# Nanobody substitutions against a SWIM-type domain-containing protein

The target is a SWIM-type domain-containing protein from Methanomicrobiales.

Target sequence: MINPWVLLQSEKRLTGEGRRAIIHAYQERGEKAILAAEHGNVKKYIDFWVVVGRRDEYIVEDGFCTCDDFLYRGGECWHSIAVRIARCCSLFEEFDLYYHEKGTGEQQTIYGDEQNV

Starting nanobody, numbered sequentially along the chain: EVQVVESGGGLVQPGGSLRLSCAASGFTFSPNDYLMAWYRQAPGNQHERVAIIFPGLFIRYPDSVKGRFTISRDNAKNTGYLQMNSLKSEDTAVYYCARIRLGRGGGRILIYWGQGTQVTVSS

Predicted complex (target, then binder):
């Protein structure tokens, strides 16, 4: 099976072959990651990559994610996979804002918004 | 009430060192629910993140400071630090400490800032 990252980096878009390669490599995490990237849940701020989940937002850094799966298991979580897909395929929304500035006059993109937001 | 206060800035010659401190108060949360980062802003520039420390001592630096700056924290004192070595004129900026609460269980990510501390590197 071809390495999905070689394929995505070469093609710069998420092809049918790329999708199959990701799902083969990561199973359910790959499926979640593809969905998140395609539905605009990956956001790039000046200082952070952020993945919007159903209830939470997650900060993703090279080799780290703030989600419970990464913090307890230590392997690649679907959030990190989603950011990697989004970077290879330009499937992210980019803001000329630092993360702390996002609520000071800009609308938030809402998927799974918090009860008290 | 949460407060974040930076200190330790000053005037230093190129090649010198400074240690910045980031004292926080009003926190009642687990250390695993917070991140700490240092940012800097020079006149005419946007903020640049120069260090971040995650739960479990996972640490990242941009190439501009890697090998020269070291972030750390003392959870018992609720204080973070930025050790800056081999300082250069381009490190001149106001340095800000950010304490970032993770949005677990449907909570928002919240960021608490200090007032900043000036670092000036000049011959």
């Amino acid at each position: 099976m071809i390495n999905p990252w070689v394929l995505l980096q070469s093609e710069k878009r998420l092809t049918g072959e790329g999708r199959r390669a990701i799902i083969h490599a990561y199973q359910e995490r790959g499926e979640k990651a593809i969905l998140a990237a395609e539905h605009g849940n990956v956001k790039k701020y000046i200082d952070f990559w952020v993945v919007v989940g159903r209830r939470d937002e997650y900060i993703v850094e090279d080799g780290f994610c703030t989600c419970d799966d990464f913090l307890y298991r230590g392997g690649e979580c679907w959030h990190s996979i989603a950011v990697r897909i989004a970077r290879c395929c330009s499937l992210f929304e980019e803001f000329d804002l630092y993360y702390h500035e996002k609520g000071t006059g800009e609308q938030q993109t809402i998927y799974g918004d918090e009860q008290n937001v | 009430e949460v407060q974040v206060v930076e200190s330790g800035g000053g005037l230093v010659q190129p090649g010198g060192s400074l240690r910045l401190s980031c004292a926080a108060s009003g926190f009642t949360f687990s250390p695993n629910d917070y991140l700490m980062a240092w940012y800097r802003q020079a006149p005419g520039n946007q903020h640049e993140r120069v260090a971040i420390i995650f739960p479990g001592l996972f640490i990242r630096y941009p190439d501009s400071v890697k090998g020269r700056f070291t972030i750390s924290r003392d959870n018992a004192k609720n204080t973070g630090y930025l050790q800056m070595n081999s300082l250069k004129s381009e490190d001149t900026a106001v340095y800000y400490c950010a304490r970032i609460r993770l949005g677990r269980g449907g909570g928002r990510i919240l960021i608490y800032w200090g007032q900043g501390t000036q670092v000036t590197v000049s011959s």

All structures and binding effects here are computed predictions, with no experimental measurements behind them.

## Trial 1: L110K

Q: What does L110K, in the binder's CDR3, do?

A: Predicted binding is about unchanged. Neither leucine nor lysine makes steady contact with the target, which may explain why the added charge matters little. The starting design remains the parent, the running best on which each trial builds.

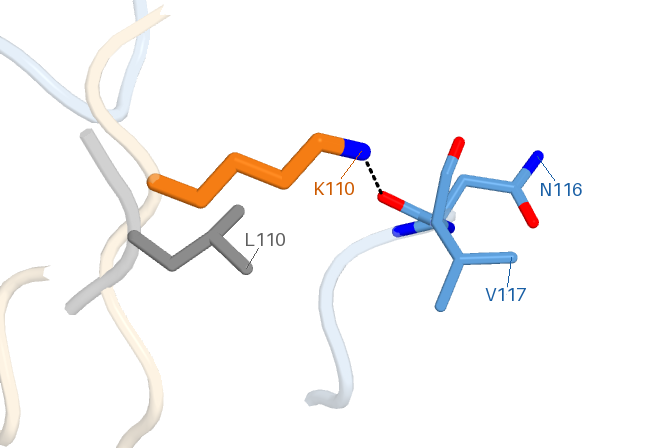
L110K with target Asn116 and Val117, showing the old side chain in gray, the new in orange and target residues in blue. Each close-up shows one of several predicted models, with close polar atoms joined by dashes; only those that persist from model to model count as bonds in the text.

## Trial 2: F54Y

Q: How does adding a hydroxyl in CDR2 with F54Y fare?

A: It is about level by the score and is not kept. Binder Phe54 lies against target Glu61, Phe64 and Thr66. In a shifted pose, tyrosine hydrogen-bonds to Glu61 and exchanges Phe64 for target Phe48 and Ile59. Binder Ile109 loses target Glu57 and Ile59, so gains and losses may cancel.

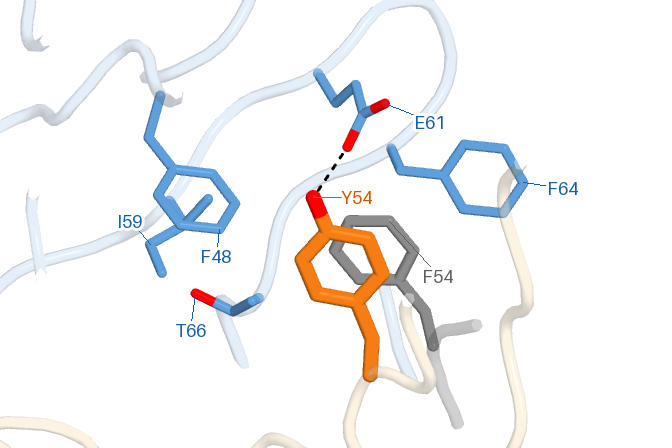
F54Y with target Phe48, Ile59, Glu61, Phe64 and Thr66.

## Trial 3: F58L+I109V

Q: What follows when F58L+I109V shrinks side chains in CDR2 and CDR3?

A: The pair is predicted to weaken binding and is dropped. In the parent, Phe58 rests on target Gly63 and Phe64, and binder Ile109 on target Glu57, Ile59 and Tyr99. Smaller residues may cover these surfaces less well, but the variant cannot be placed reliably, and neither substitution is isolated.

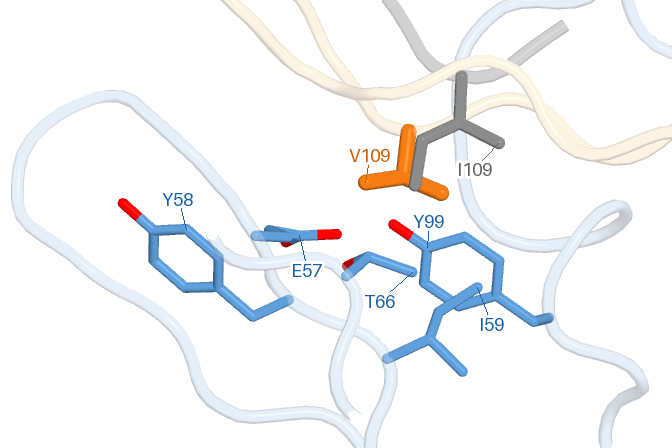
I109V with target Glu57, Ile59 and Tyr99.

## Trial 4: F58E

Q: What is the effect of an acid in CDR2, through F58E?

A: It is inferior by the score, so the parent stays. No dependable pose emerges. Plausibly, glutamate cannot replace the ring's packing against target Phe64 and is unwelcome near target Asp62.

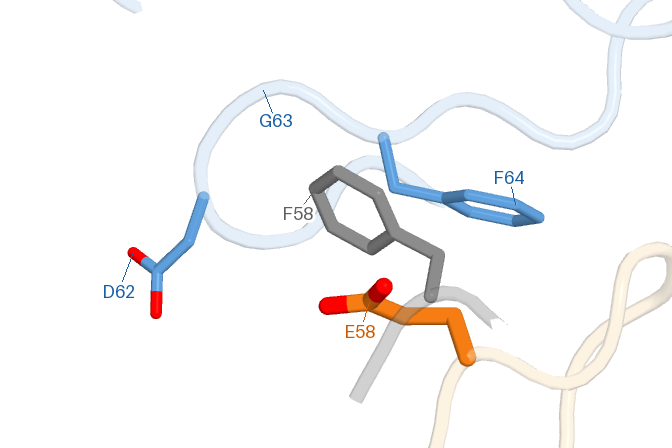
F58E with target Asp62, Gly63 and Phe64.

## Trial 5: F54L+F58E

Q: How does the CDR2 pair F54L+F58E compare?

A: It is predicted to impair binding and is set aside. Both replaced rings meet target Phe64 in the parent, while the new contacts are uncertain. F58E is unfavorable alone, so leucine's share is unknown.

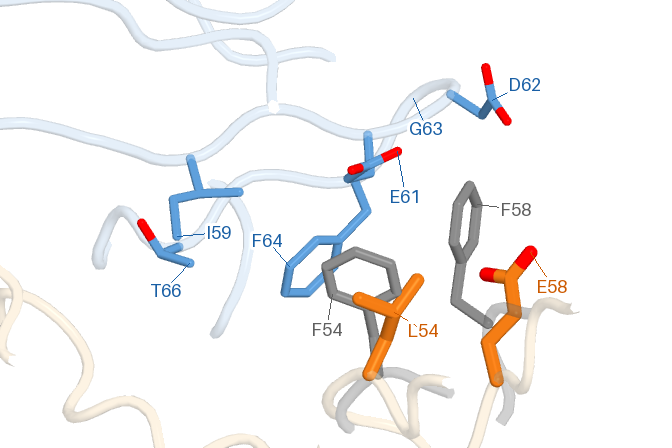
F54L+F58E with target Ile59, Glu61, Asp62, Phe64 and Thr66.

## Trial 6: R60K

Q: Does R60K, which preserves a positive charge in CDR2, matter?

A: The score hardly moves, and the parent stays. Binder Arg60 lies along target Glu61 and hydrogen-bonds to the Asp62 backbone, whereas lysine only grazes them. The pose shifts and binder Pro55 meets target Phe64, perhaps compensating.

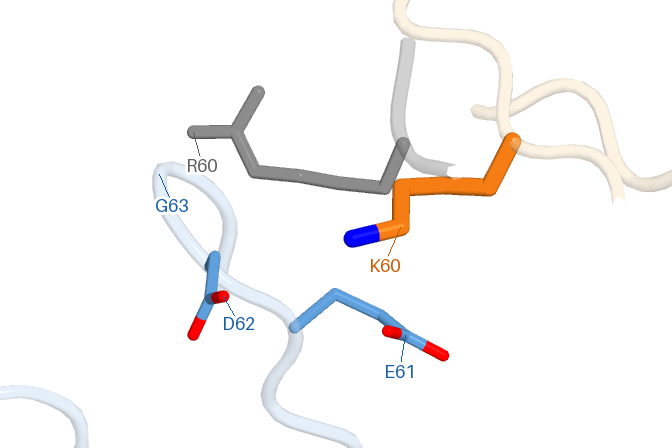
R60K with target Glu61, Asp62 and Gly63.

## Trial 7: F58D

Q: What about F58D, placing a shorter acid in CDR2?

A: Aspartate is predicted to weaken binding and is not kept. There is no trustworthy pose to inspect. Every variant lacking binder Phe58 fares worse, suggesting that its ring helps seat the loop on target Phe64.

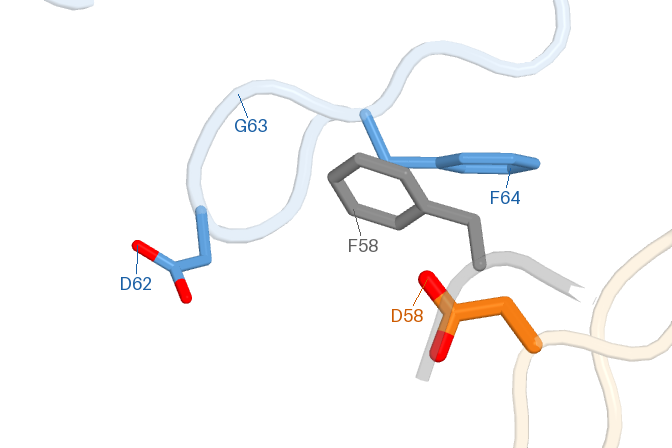
F58D with target Asp62, Gly63 and Phe64.

## Trial 8: G105Y

Q: What happens when G105Y adds a ring to CDR3?

A: Predicted binding stays much the same, and glycine is retained. Binder Gly105 only brushes target Asp56, while Tyr105 hydrogen-bonds to it through the binder backbone in a shifted pose. The ring itself finds no steady partner, which may explain the tie.

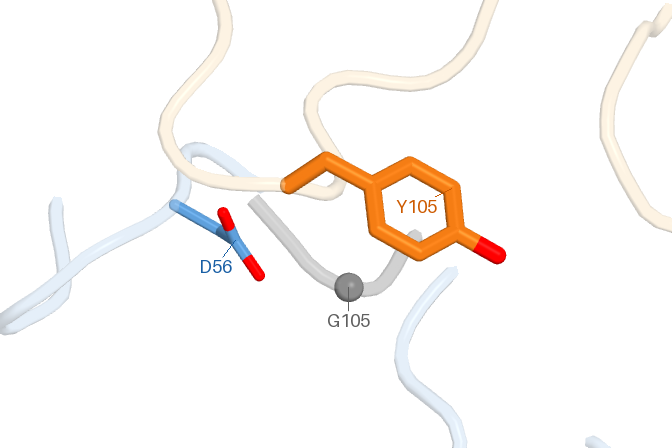
G105Y with target Asp56.

## Trial 9: G56I

Q: What happens when G56I adds a branched side chain to CDR2?

A: It is predicted to strengthen binding greatly, and this variant becomes the parent. Binder Gly56 has no steady contact, but isoleucine nestles against target Phe64 and Leu71. Burying these nonpolar surfaces is the likely benefit. The pose also shifts, and binder Arg60 trades its hydrogen bond to the target Asp62 backbone for a salt bridge with that residue.

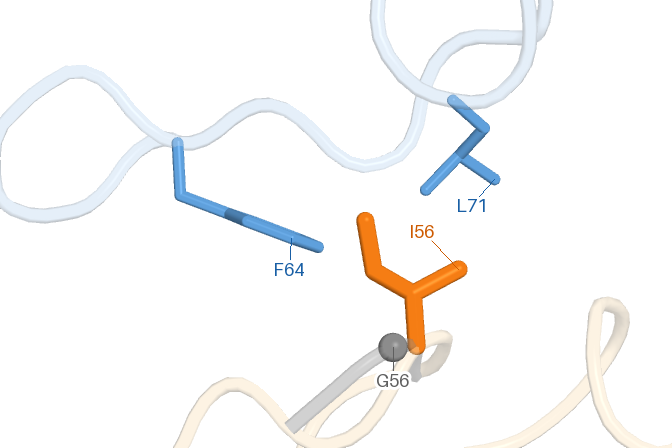
G56I with target Phe64 and Leu71.

## Trial 10: N32R+L110G

Q: How does N32R+L110G, spanning CDR1 and CDR3, fare?

A: It is far inferior by the score and is dropped. Binder Asn32 only skims target Leu71 and Tyr72, whereas arginine forms a salt bridge with target Asp68 and a hydrogen bond to Tyr72. Binder Gly110 gives up leucine's packing on target Asn116, and binder Ile109 loses target Ile59. A looser CDR3 might outweigh the new bonds, though either substitution could be responsible.

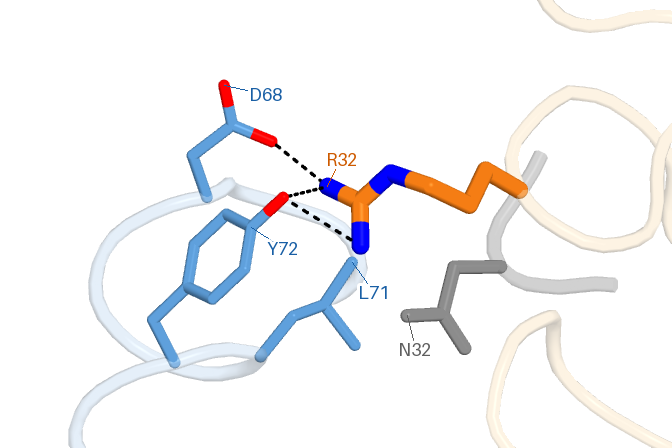
N32R with target Asp68, Leu71 and Tyr72.

## Trial 11: Y112A

Q: What does Y112A do at the end of CDR3?

A: It is predicted to impair binding severely, so tyrosine stays. Binder Tyr112 leans on target Glu114, while alanine has no steady partner. Binder Phe54 also loses target Ile59, and binder Arg60 its salt bridge to target Asp62, suggesting that the ring supports the wider binding geometry.

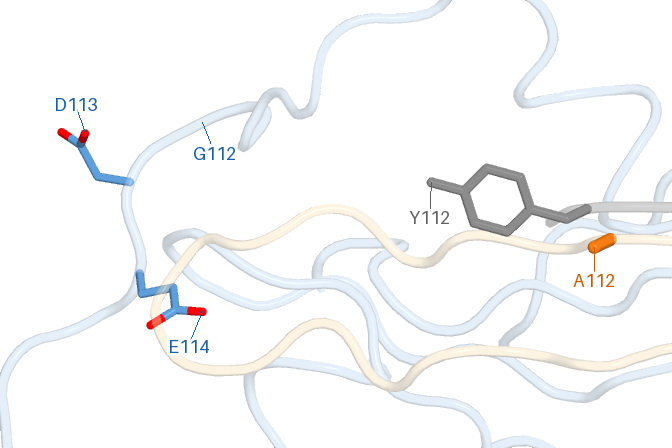
Y112A with target Gly112, Asp113 and Glu114.

## Trial 12: L35A+L110K

Q: What comes of replacing leucines in CDR1 and CDR3 with L35A+L110K?

A: The variant is superior by the score and becomes the parent. Binder Leu35 lightly touches target Ile59 and Thr66, and binder Leu110 rests on target Asn116. Neither replacement makes steady contact, but binder Arg108 and Ile109 gain contacts with target Glu57, so the benefit may be indirect. L110K is neutral on an earlier parent, which does not settle its role here.

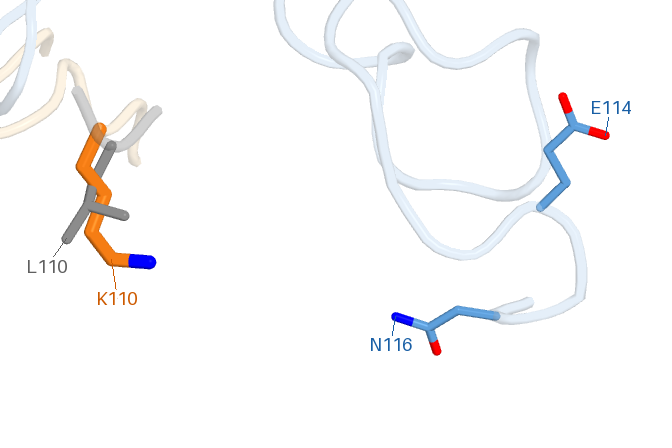
L110K with target Glu114 and Asn116.

## Trial 13: R104D+G107L

Q: How does R104D+G107L, altering charge and bulk in CDR3, compare?

A: The pair is predicted to weaken binding sharply and is discarded. Binder Arg104 forms a salt bridge with target Asp68 and lies against Thr66, Cys67 and Leu71. Aspartate instead puts like charges together. Binder Leu107 packs against target Arg55, which glycine only grazes. Repulsion is a plausible cause, but the substitutions are not tested separately.

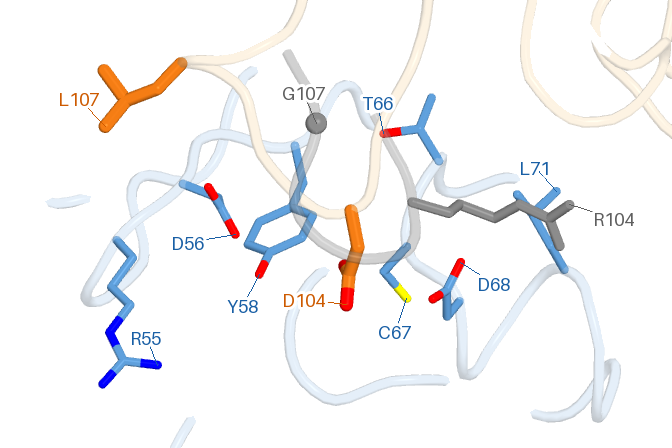
R104D+G107L with target Arg55, Thr66, Cys67, Asp68 and Leu71.

## Trial 14: F54T

Q: What does a small polar residue do in CDR2, as in F54T?

A: By the score it is far inferior, and the parent stays. Binder Phe54 spans target Ile59, Glu61, Phe64 and Thr66, while threonine meets Leu71 in a shifted pose. Binder Tyr39 and His47 lose their hydrogen bonds to target Asp47 and Tyr98, respectively, suggesting that the ring helps orient the whole nanobody.

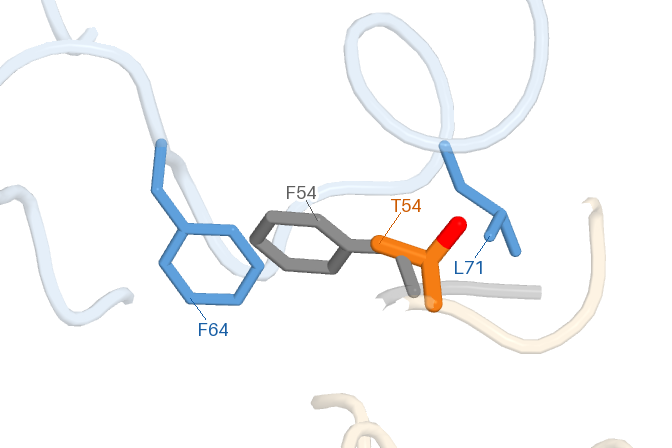
F54T with target Phe64 and Leu71, with the old binder overlaid on the new pose.

## Trial 15: F54Y

Q: How does F54Y in CDR2 fare on the present parent?

A: It is predicted to improve binding and is carried forward. Tyrosine preserves the ring's contacts with target Ile59, Glu61, Phe64 and Thr66 and adds a hydrogen bond to Glu61. Unlike in trial 2, the pose holds and binder Ile109 keeps its contacts, which may be why the same hydroxyl now pays off.

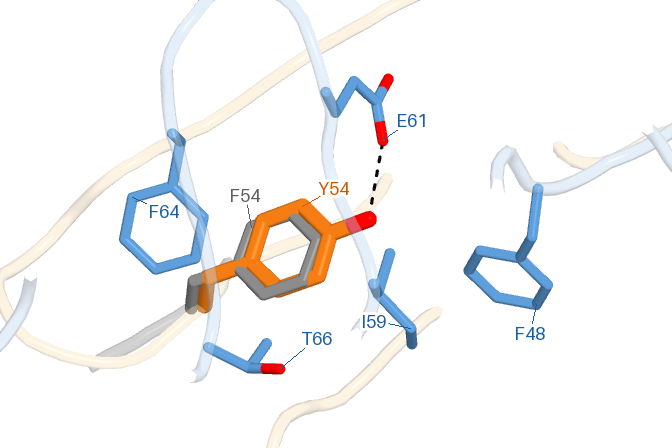
F54Y with target Phe48, Ile59, Glu61, Phe64 and Thr66.

## Trial 16: G106P+K110G

Q: What follows when G106P+K110G redistributes flexibility in CDR3?

A: The pair is predicted to impair binding and is not kept. Binder Pro106, like glycine, only brushes target Arg55. In this parent Lys110 forms a salt bridge with target Asp113, which glycine cannot make. That loss or an altered loop shape could be responsible.

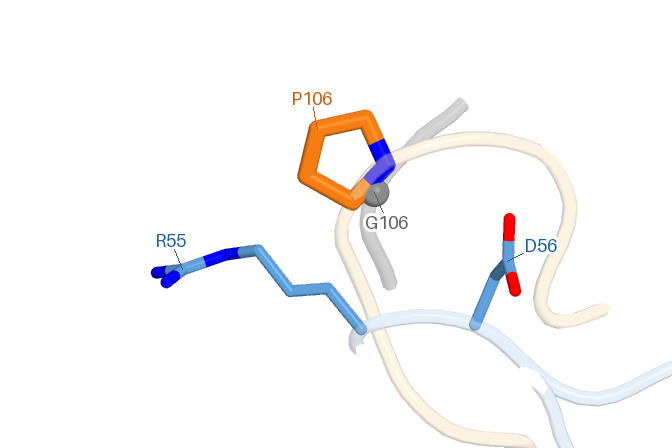
G106P with target Arg55 and Asp56.

## Trial 17: Y54Q

Q: What does exchanging a ring for an amide in CDR2, Y54Q, do?

A: It is predicted to weaken binding greatly, so tyrosine stays. Glutamine still hydrogen-bonds to target Glu61 and touches Phe64, but loses tyrosine's packing on target Ile59, Glu61 and Thr66. The hydrogen bond appears insufficient without the broad aromatic surface.

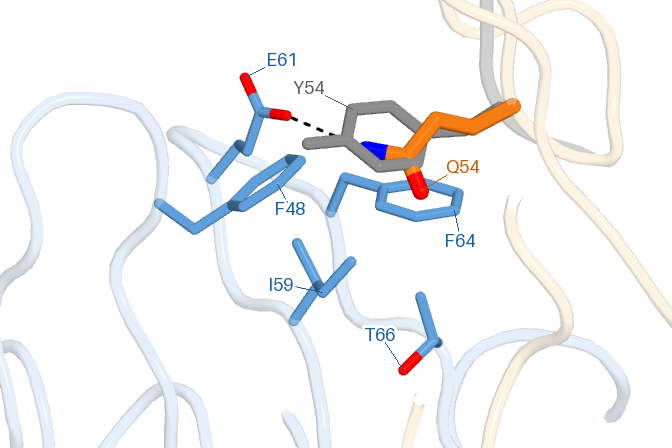
Y54Q with target Phe48, Ile59, Glu61, Phe64 and Thr66.

## The final design: L35A+F54Y+G56I+L110K

The best design overall comes from trial 15. It is far superior to the start by the score, and its interface is predicted with confidence.

Final sequence: EVQVVESGGGLVQPGGSLRLSCAASGFTFSPNDYAMAWYRQAPGNQHERVAIIYPILFIRYPDSVKGRFTISRDNAKNTGYLQMNSLKSEDTAVYYCARIRLGRGGGRIKIYWGQGTQVTVSS

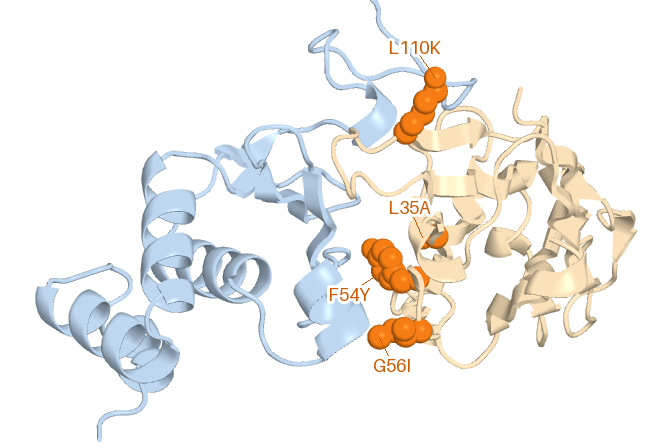
The final complex, with the target pale blue, the binder pale orange and the side chains of L35A+F54Y+G56I+L110K as orange spheres.

## What this target wants from a binder

The predictions favor a CDR2 that surrounds target Phe64. That means an aromatic ring at binder position 54, preferably tyrosine in the final setting, a nonpolar side chain such as isoleucine at 56 reaching target Leu71, and phenylalanine at 58.

Around this patch, the models pair positive side chains with the target's acids: binder Arg49 with target Glu61, Arg60 with Asp62, Arg104 with Asp68, Arg108 with Glu57, and Lys110 with Asp113. Binder Ile109 covers target Ile59 and Tyr99. In the binder's framework, Tyr39, His47 and Trp113 engage target Asp47, Tyr98 and His100, respectively, though no trial varies them.

The predictions disfavor removing the ring at binder position 54 or 112 and placing an acid at 58. Aspartate at 104 and glycine at 110 also look risky, although they appear only in paired substitutions.